The binder, an antibody Fv, covered a glutamate-rich helix near the C-terminus of a BrnT family toxin from Acidithiobacillus, together with adjoining strands bearing hydrophobic side chains and arginines. All structures and binding effects described here came from computation rather than experiment.

Target sequence: MIIRRIRWDEQKHQSSLEKHGLDFRDADWVLESHYRLDVPVVRNDEMRLQSFAYVFEVLAVLSLAHAERGEESCIISFRKASAEEREMYHEWLENDFTD

Starting design: VH: QVQLQESGPGLVKPSETLSLTCTVSGFTKKPYSIHWVRQAPGKGLEWLGVIYHDGSTDYNTPFTSRLTISVDTSKNQFSLKLSSVTAADTAVYYCARFLAIGSHHWGQGTLVTVSS VL: EIVLTQSPDFQSVTPKEKVTITCRASQSVYDALHWYQQKPDQSPKLLIKHADELESGIPSRFSGSGSGTDFTLTINSLEAEDAATYYCQQGYDDIRTFGQGTKLEIK

In silico complex, binder last:
């Protein structure tokens, strides 16, 4: 069985890599995190997830936008979380996270 | 539901310390992240700083030497202290909770006048 | 520090007209840009969050658009009650900032 879990638009990947310095190939750092927070959002009439996790490899909370289509995750953006996103993430960990 | 209320003296003398308290109430989870914003009469909104869930703070650059934000978690009370005040510090002071997901909540604001 | 510059500073408008207010950030804030309305002697009231998400209870004549550095608040058909001062605010940087404000008056 092929697990085609991660794909992306290569033009977006290159633009995002130049802009943020994070490689879409490392999206599993967030997707596979036990401490992942998923926030459903709708952008341009498309359902997406904005996922957040602290990533040891970068020593930062990262923000990953992705769309889930069947067994594939399409990566849309990958960056460090904004200040308000970090605030939300840490409050969620303290108040709402259940192991 | 969630309510924030500022309190403190309405008049402070120049060179003294302005001290305000924000009391947070309502049926919700503990809100440790509280922001402070002020507005001089007839002027715009000016962000002062934030205290985070872990007690750490960030202060707007002009205020880093004069501003202290703290919390008493046992009372759900947040404090703002601004030292060495001048007439330029006359403003309405707000405490607020800014949620990346969900609503933003503002207190009613309290006017502090700095005058001899 | 991320500077937010609003335009115009002041506008006198006729009811039922379309009003557009802009906010330009000195660097990208992605979609972490919010719009507030403030009436005299009141606390600011959130209208639009994350550039284009209408807050619950806000009339649909208000809308927001933009991302990155250029953002727009639109009031599609102005009502008399919309006379107020409007602020943009960014939540991307640790040091949050507000725009200088745009005052709308009714002719």
């Amino acid at each position: 069985m092929i697990i085609r879990r991660i794909r992306w638009d290569e033009q977006k990947h290159q633009s995002s890599l130049e802009k943020h310095g994070l490689d879409f190939r490392d999206a599993d750092w967030v997707l596979e995190s036990h401490y992942r927070l998923d926030v459903p959002v709708v952008r341009n009439d498309e359902m997406r997830l904005q996922s957040f996790a602290y990533v040891f490899e970068v020593l930062a909370v990262l923000s990953l936008a992705h769309a889930e289509r069947g067994e594939e995750s399409c990566i849309i953006s990958f960056r460090k979380a904004s200040a308000e996103e970090r605030e939300m993430y840490h409050e969620w960990l303290e108040n709402d996270f259940t192991d | 539901q969630v309510q924030l209320q500022e309190s403190g003296p309405g008049l402070v003398k120049p060179s003294e310390t302005l001290s305000l308290t924000c009391t947070v109430s309502g049926f919700t989870k503990k809100p440790y992240s509280i922001h402070w914003v002020r507005q001089a009469p007839g002027k715009g909104l000016e962000w002062l700083g934030v205290i985070y869930h872990d007690g750490s703070t960030d202060y707007n650059t002009p205020f880093t030497s004069r501003l202290t934000i703290s919390v008493d978690t046992s009372k759900n009370q947040f404090s703002l202290k601004l030292s060495s005040v001048t007439a330029a510090d006359t403003a309405v002071y707000y405490c607020a909770r800014f949620l990346a997901i969900g609503s933003h909540h503002w207190g009613q604001g309290t006017l502090v006048t700095v005058s001899s | 520090e991320i500077v937010l510059t609003q335009s115009p500073d002041f506008q006198s408008v006729t009811p039922k007209e379309k009003v557009t207010i802009t906010c330009r950030a000195s660097q990208s804030v992605y979609d972490a840009l919010h719009w507030y309305q403030q009436k005299p002697d009141q606390s600011p009231k959130l209208l639009i969050k994350h550039a284009d998400e209408l807050e619950s209870g806000i009339p649909s004549r208000f809308s927001g658009s933009g991302s990155g550095t250029d953002f727009t608040l639109t009031i599609n058909s102005l009502e008399a009650e919309d006379a107020a001062t409007y602020y943009c605010q960014q939540g991307y940087d640790d040091i949050r900032t507000f725009g200088q404000g745009t005052k709308l008056e009714i002719k």

Binder residues carry the prefix H: (heavy chain) or L: (light chain), and target residues carry none. Numbering is sequential along each chain and follows no antibody scheme.

In the starting model, the heavy-chain loops followed the helix from Glu84 to Asp96, with CDR-H3 also reaching Val39. The light chain covered the beginning of the helix, along with His20, Arg43 and Arg79. Each variant was made from and compared with the baseline, the best design up to that point, and its substitutions were kept only if predicted binding improved.

## Variant 1

H:S33K/H:H53T was predicted to be very harmful. H:Ser33 in CDR-H1 had hydrogen-bonded to Glu87, while H:His53 in CDR-H2 had rested against His90 and Glu91 and hydrogen-bonded to Glu94. The variant could not be placed reliably on the target. Lysine may have been too long for the serine's site despite its complementary charge, or threonine too short to replace the histidine.

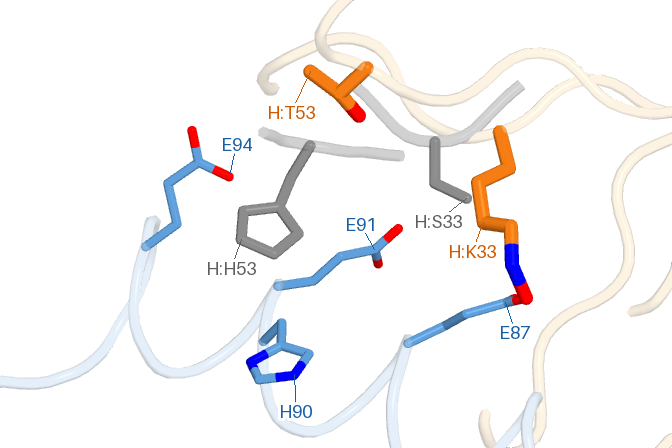
H:S33K/H:H53T with Glu87, His90, Glu91 and Glu94, showing old side chains in gray, new ones in orange and target residues in blue. Dashes in these pictures mark polar contacts in a single prediction; the discussion ignores those that don't recur across predictions.

## Variant 2

H:R97Y/L:Y92T left predicted binding about the same. In CDR-H3, the salt bridge from H:Arg97 to Glu91 disappeared. In CDR-L3, L:Thr92 made a backbone hydrogen bond to Arg86, replacing the tyrosine's contacts with Ser82 and Ala83. The binder shifted, and new contacts from H:Tyr32 and H:Phe98 to the helix may have offset these losses and others at His20 and His90.

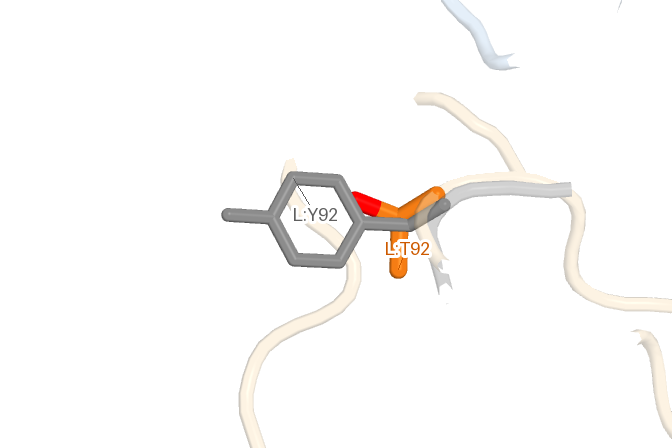
L:Y92T, with the earlier binder superimposed on the variant's position.

## Variant 3

The predicted effect of H:K30Y/L:R96Y was strongly negative. H:Lys30 in CDR-H1 had only grazed Asn95, whereas L:Arg96 in CDR-L3 had lain against Ala83 and formed a salt bridge with Glu87. No dependable binding mode emerged. Loss of that charge pair seemed the likelier cause, although the substitutions were not tested separately.

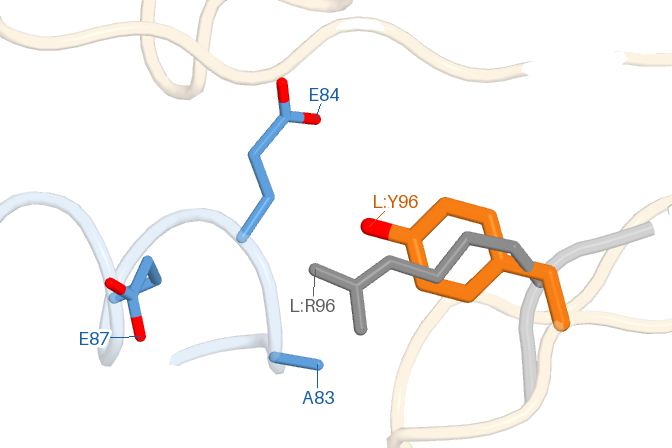
L:R96Y beside target residues Ala83, Glu84 and Glu87.

## Variant 4

With H:P31S/L:D31T, predicted binding was greatly improved. H:Pro31 in CDR-H1 had made no stable contact, but H:Ser31 and its neighbor H:Lys30 both formed backbone hydrogen bonds to Asn95. In CDR-L1, L:Thr31 gave up the aspartate's salt bridge with Arg43. Removing proline frees a backbone amide and relaxes a loop, which may have let CDR-H1 settle against the end of the helix, though neither substitution was isolated. Both entered the baseline.

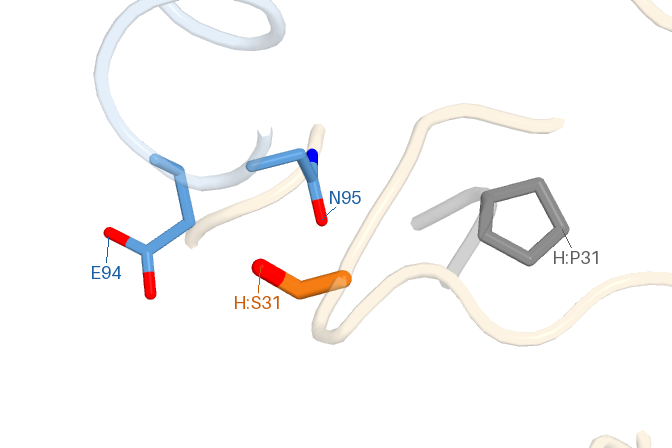
H:P31S near Glu94 and Asn95, with the earlier binder superimposed on the variant's position.

## Variant 5

H:K29H/L:H50E was expected to hurt. H:His29 in CDR-H1 stayed against Asn95 but replaced the lysine's salt bridge to Asp96 with a hydrogen bond. In CDR-L2, L:His50 had made a backbone hydrogen bond to Arg43, whereas L:Glu50 placed a negative charge near Glu84 and Glu85. Both changes plausibly worsened the electrostatic match with the acidic helix.

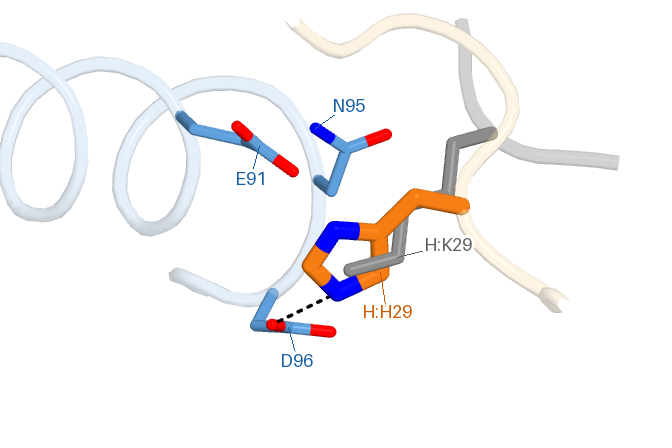
H:K29H with target residues Glu91, Asn95 and Asp96.

## Variant 6

L:D52N/L:E53I was predicted to be harmless, but brought no gain. Both CDR-L2 residues lost their salt bridges with Arg43, leaving L:Asn52 in marginal contact and L:Ile53 without a consistent partner. Meanwhile, H:Lys29 gained a salt bridge with Glu91. Either the bridges to Arg43 contributed little, as is common for exposed charge pairs, or the new one compensated.

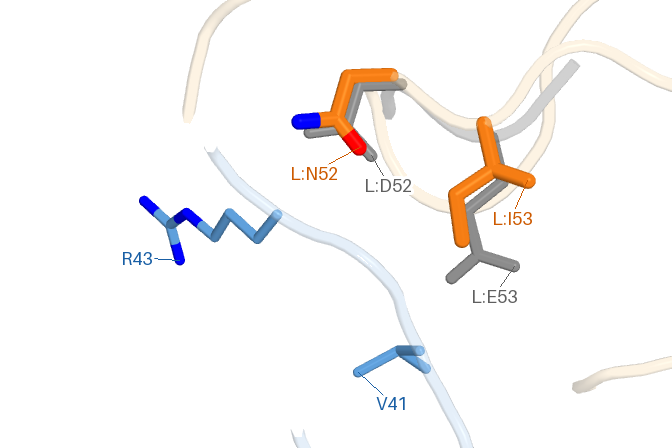
L:D52N/L:E53I beside target residues Val41 and Arg43.

## Variant 7

L:D94Y/L:R96K sharply reduced predicted binding. CDR-L3 lost the salt bridges from L:Asp94 to Arg86 and from L:Arg96 to Glu87. The new tyrosine only brushed Ala83, and the lysine lay against Glu84 instead. A positive charge was thus not enough to preserve the Glu87 pairing here, perhaps because it needs arginine's reach and hydrogen-bonding geometry.

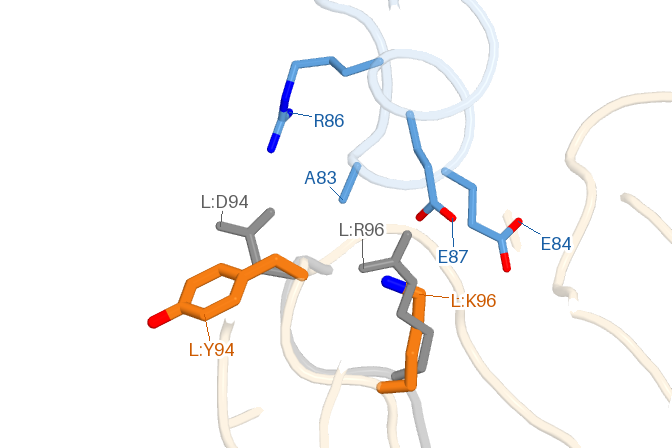
L:D94Y/L:R96K with Ala83, Glu84, Arg86 and Glu87.

## Variant 8

H:Y32L/L:R96S was expected to hurt severely. It removed the CDR-H1 ring that had rested on Glu91 and the arginine that had engaged Ala83 and Glu87, and the modelled complex became uncertain. Every replacement of L:Arg96 had now accompanied a large predicted loss, which implicated that residue, although a second substitution was always present.

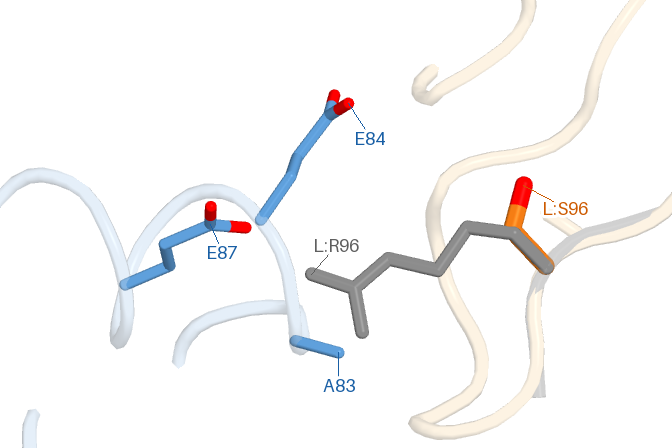
L:R96S near Ala83, Glu84 and Glu87, with the variant superimposed on the baseline's position.

## Variant 9

For H:K29P/H:I101V, the predicted effect was large and negative. H:Pro29 kept neither the lysine's salt bridge with Asp96 nor its contact with Asn95, and nearby H:Tyr32 came away from Glu91. In CDR-H3, the shorter H:Val101 still reached Val39 but no longer Met88. Lost charge, a constrained loop and reduced hydrophobic contact could each have contributed.

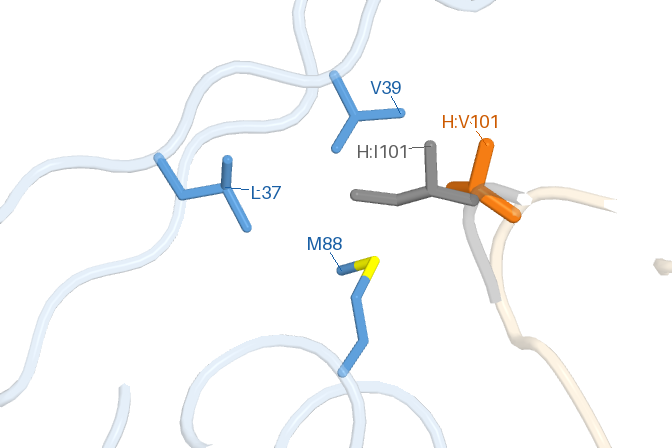
H:I101V with target residues Leu37, Val39 and Met88.

## Variant 10

L:T31D/L:G91S was predicted to be harmful. L:Asp31 formed salt bridges with Arg43 and Arg79 that threonine could not, but it approached the like-charged Glu85. In CDR-L3, L:Ser91 kept the glycine's backbone hydrogen bond with Glu84 and added bonds to Ala83 and Glu84. Although H:Tyr32 lost contact with Glu91, the changes were mostly gains and did not readily explain the result.

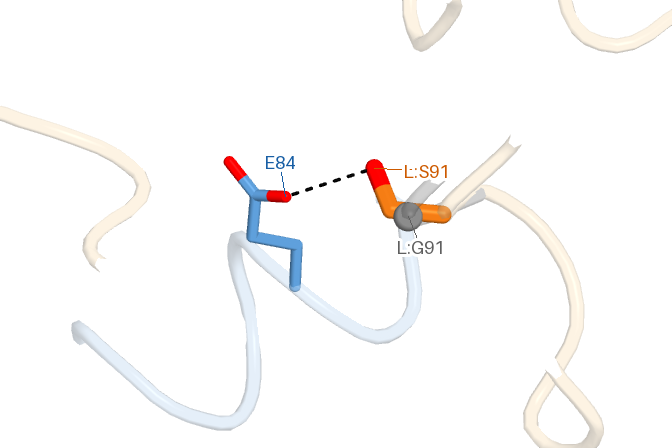
L:G91S beside target residue Glu84.

## Variant 11

Predicted binding was much reduced by H:F27N/H:R97G. H:Phe27 in CDR-H1 had been at the margin of Glu91, while H:Arg97 had formed a salt bridge with it. The variant had no well-defined placement on the target. Because variant 2 had tolerated losing that bridge, the cause may have been structural, with glycine loosening CDR-H3 or the missing phenylalanine leaving CDR-H1 unsupported.

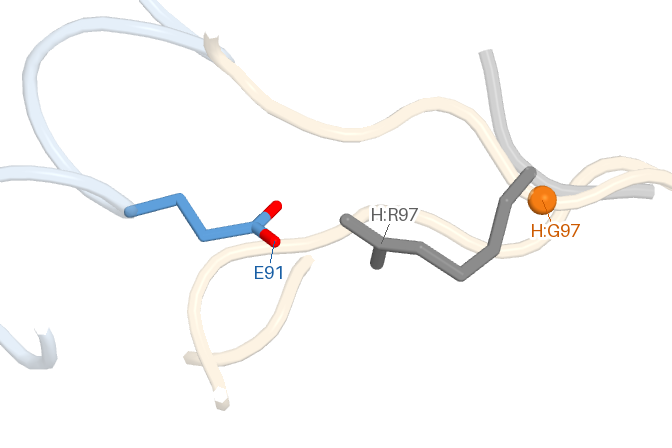
H:R97G near Glu91, with the variant superimposed on the baseline's position.

## Variant 12

L:Y30D/L:T31D was predicted to be helpful. L:Tyr30 had hydrogen-bonded to His20 and leaned against it and Arg79, whereas L:Asp30 scarcely reached either. L:Asp31 again paired with Arg43 and Arg79, close to Glu85. Elsewhere, H:Ala100 gained contact with Glu85, H:Ile101 with Phe52, and L:His50 with Glu84. A more acidic CDR-L1 probably suited the target's arginines, though variant 10 showed that those bridges did not guarantee a gain. This variant became the baseline.

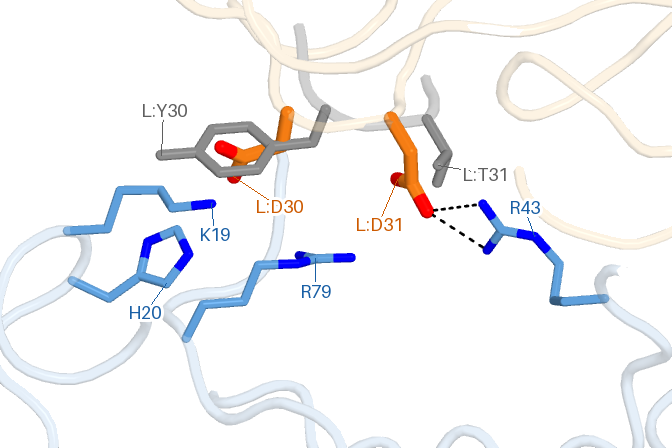
L:Y30D/L:T31D with Lys19, His20, Arg43 and Arg79.

## Variant 13

The predicted effect of H:I101F/L:E53I was positive. H:Phe101 retained the isoleucine's contacts with Val39 and Phe52 and extended to Val41, Gln50 and Glu85, while H:Leu99 took over its contact with Met88. L:Ile53 gave up the glutamate's salt bridge but lay against both Val41 and Arg43. Together they appeared to cover the nonpolar strand surface more fully, and both were carried into the baseline.

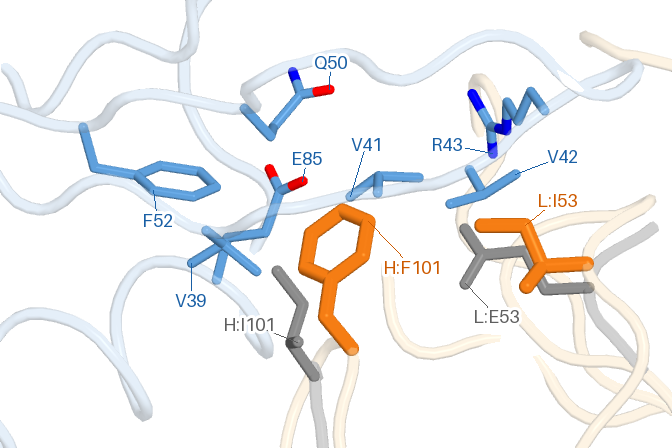
H:I101F/L:E53I with Val39, Val41, Arg43, Gln50, Phe52 and Glu85.

## Variant 14

With H:Y52R/H:R97Y, predicted binding was essentially unchanged. H:Arg52 in CDR-H2 kept the tyrosine's contact with Glu87 and added a salt bridge, while H:Tyr97 replaced the bridge to Glu91 with a hydrogen bond. H:Ser33 lost its hold on Glu87, and H:Lys29 its bridge to Asp96, but L:Asp30 paired with Arg79. The gains and losses seemed to cancel.

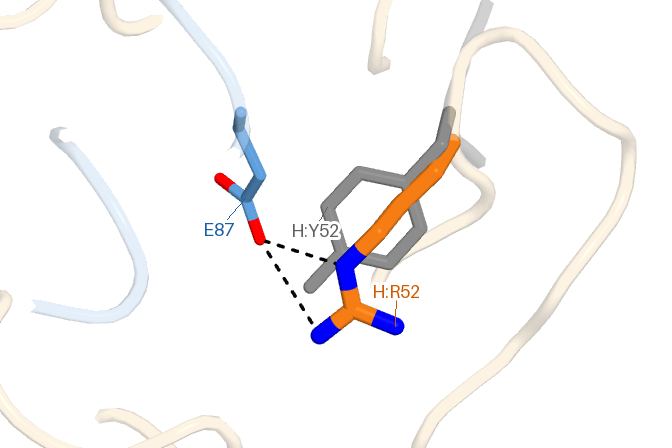
H:Y52R beside target residue Glu87.

## Variant 15

L:D30Y/L:G91S reduced predicted binding. The restored L:Tyr30 lay against His20 and Arg79 again, and L:Ser91 added hydrogen bonds to Ala83 and Glu84. However, L:His34 lost its hydrogen bond to Glu84, and Glu91 lost its interactions with H:Lys29 and H:Tyr32. The new contacts may have displaced more useful ones, and CDR-L1 also carried less negative charge.

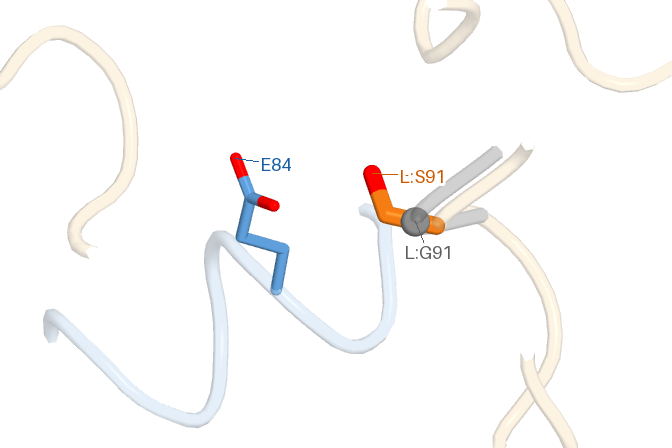
L:G91S shown with Glu84 of the target.

## Variant 16

H:Y32H/L:G91S had a roughly neutral predicted effect. H:His32 only skimmed Glu91, where the tyrosine had rested. L:Ser91 again added a backbone bond with Ala83 and lay against Glu84, which lost its bond to L:His34. These changes resembled those in variant 15, so the contacts did not explain the milder outcome, and serine could not be judged consistently unfavorable.

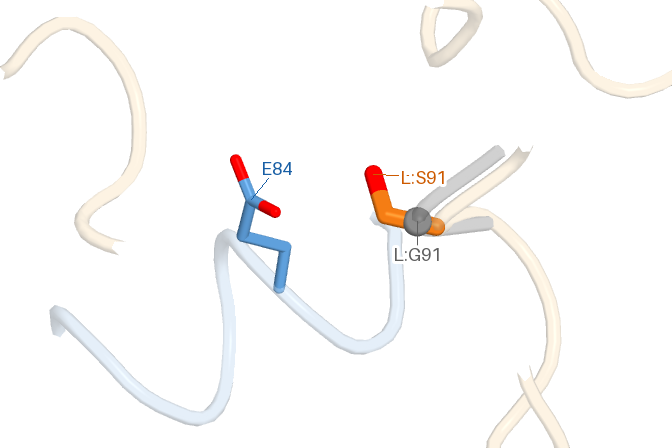
L:G91S and the neighboring target residue Glu84.

## Variant 17

L:D30N/L:G91R was expected neither to help nor to hurt. L:Asn30, like the aspartate, stayed at the fringe of His20 and Arg79. L:Arg91 kept the backbone bond with Glu84 and added a salt bridge to it. That gain may have been offset in CDR-H3, where H:Leu99, H:Ala100 and H:Phe101 lost contact with Met88, Glu85 and Gln50, respectively.

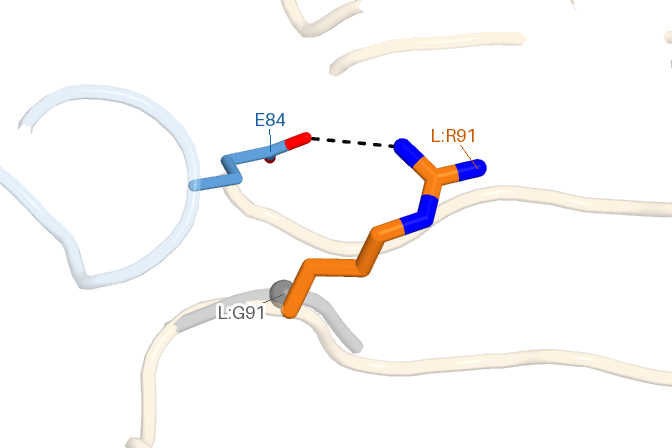
L:G91R beside target residue Glu84.

## Variant 18

H:K29R/H:Y52R was predicted to be harmless, with no advantage. H:Arg29 reproduced the lysine's salt bridges with Glu91 and Asp96. H:Arg52 again bridged to Glu87, but H:Ser33 and H:His35 lost their hydrogen bonds to that glutamate. As in variant 14, the added arginine appeared to compete with existing partners of Glu87.

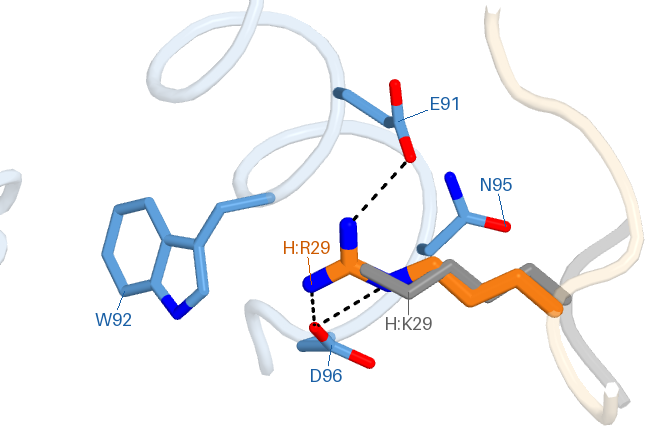
H:K29R with Glu91, Trp92, Asn95 and Asp96.

## Final design and target preferences

Variant 13 was the best design overall, with a confidently modelled interface and predicted binding far better than at the start. Its net substitutions were H:P31S/H:I101F/L:Y30D/L:E53I, since L:Asp31 had been replaced and later restored.

Final design: VH: QVQLQESGPGLVKPSETLSLTCTVSGFTKKSYSIHWVRQAPGKGLEWLGVIYHDGSTDYNTPFTSRLTISVDTSKNQFSLKLSSVTAADTAVYYCARFLAFGSHHWGQGTLVTVSS VL: EIVLTQSPDFQSVTPKEKVTITCRASQSVDDALHWYQQKPDQSPKLLIKHADILESGIPSRFSGSGSGTDFTLTINSLEAEDAATYYCQQGYDDIRTFGQGTKLEIK

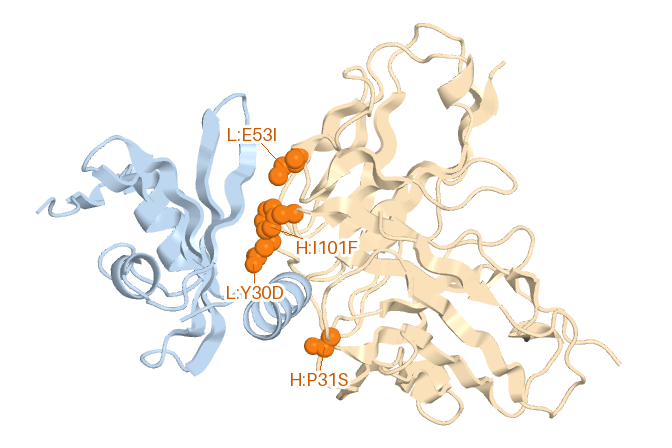
The final complex, with the target in pale blue, the binder in pale orange and side chains that differ from the start as orange spheres.

Along the acidic helix, the predictions favored basic and hydrogen-bonding partners. These were L:Arg96, H:Ser33 and H:His35 around Glu87, and H:Lys29 or H:Arg29 between Glu91 and Asp96. Backbone hydrogen bonds held the ends of the helix, from H:Lys30 and H:Ser31 to Asn95 and from L:Gly91 and L:Tyr92 to Glu84 and Ala83. Over the strands, the favored combination was the aromatic H:Phe101 with the nonpolar L:Ile53. Acidic side chains suited the target's arginines, with L:Asp30 and L:Asp31 toward the Arg43 and Arg79 patch and L:Asp94 at Arg86.

Because substitutions came in pairs, preferences at single positions remained inferences. The predictions argued against replacing L:Arg96, putting proline at H:29 or H:31, a long side chain at H:33 or an acid at L:50, and against combining asparagine at H:27 with glycine at H:97. Enlarging L:Gly91 or adding arginine at H:52 brought no predicted gain, so the computed results favored preserving the existing partners of Glu84 and Glu87 over crowding in new ones.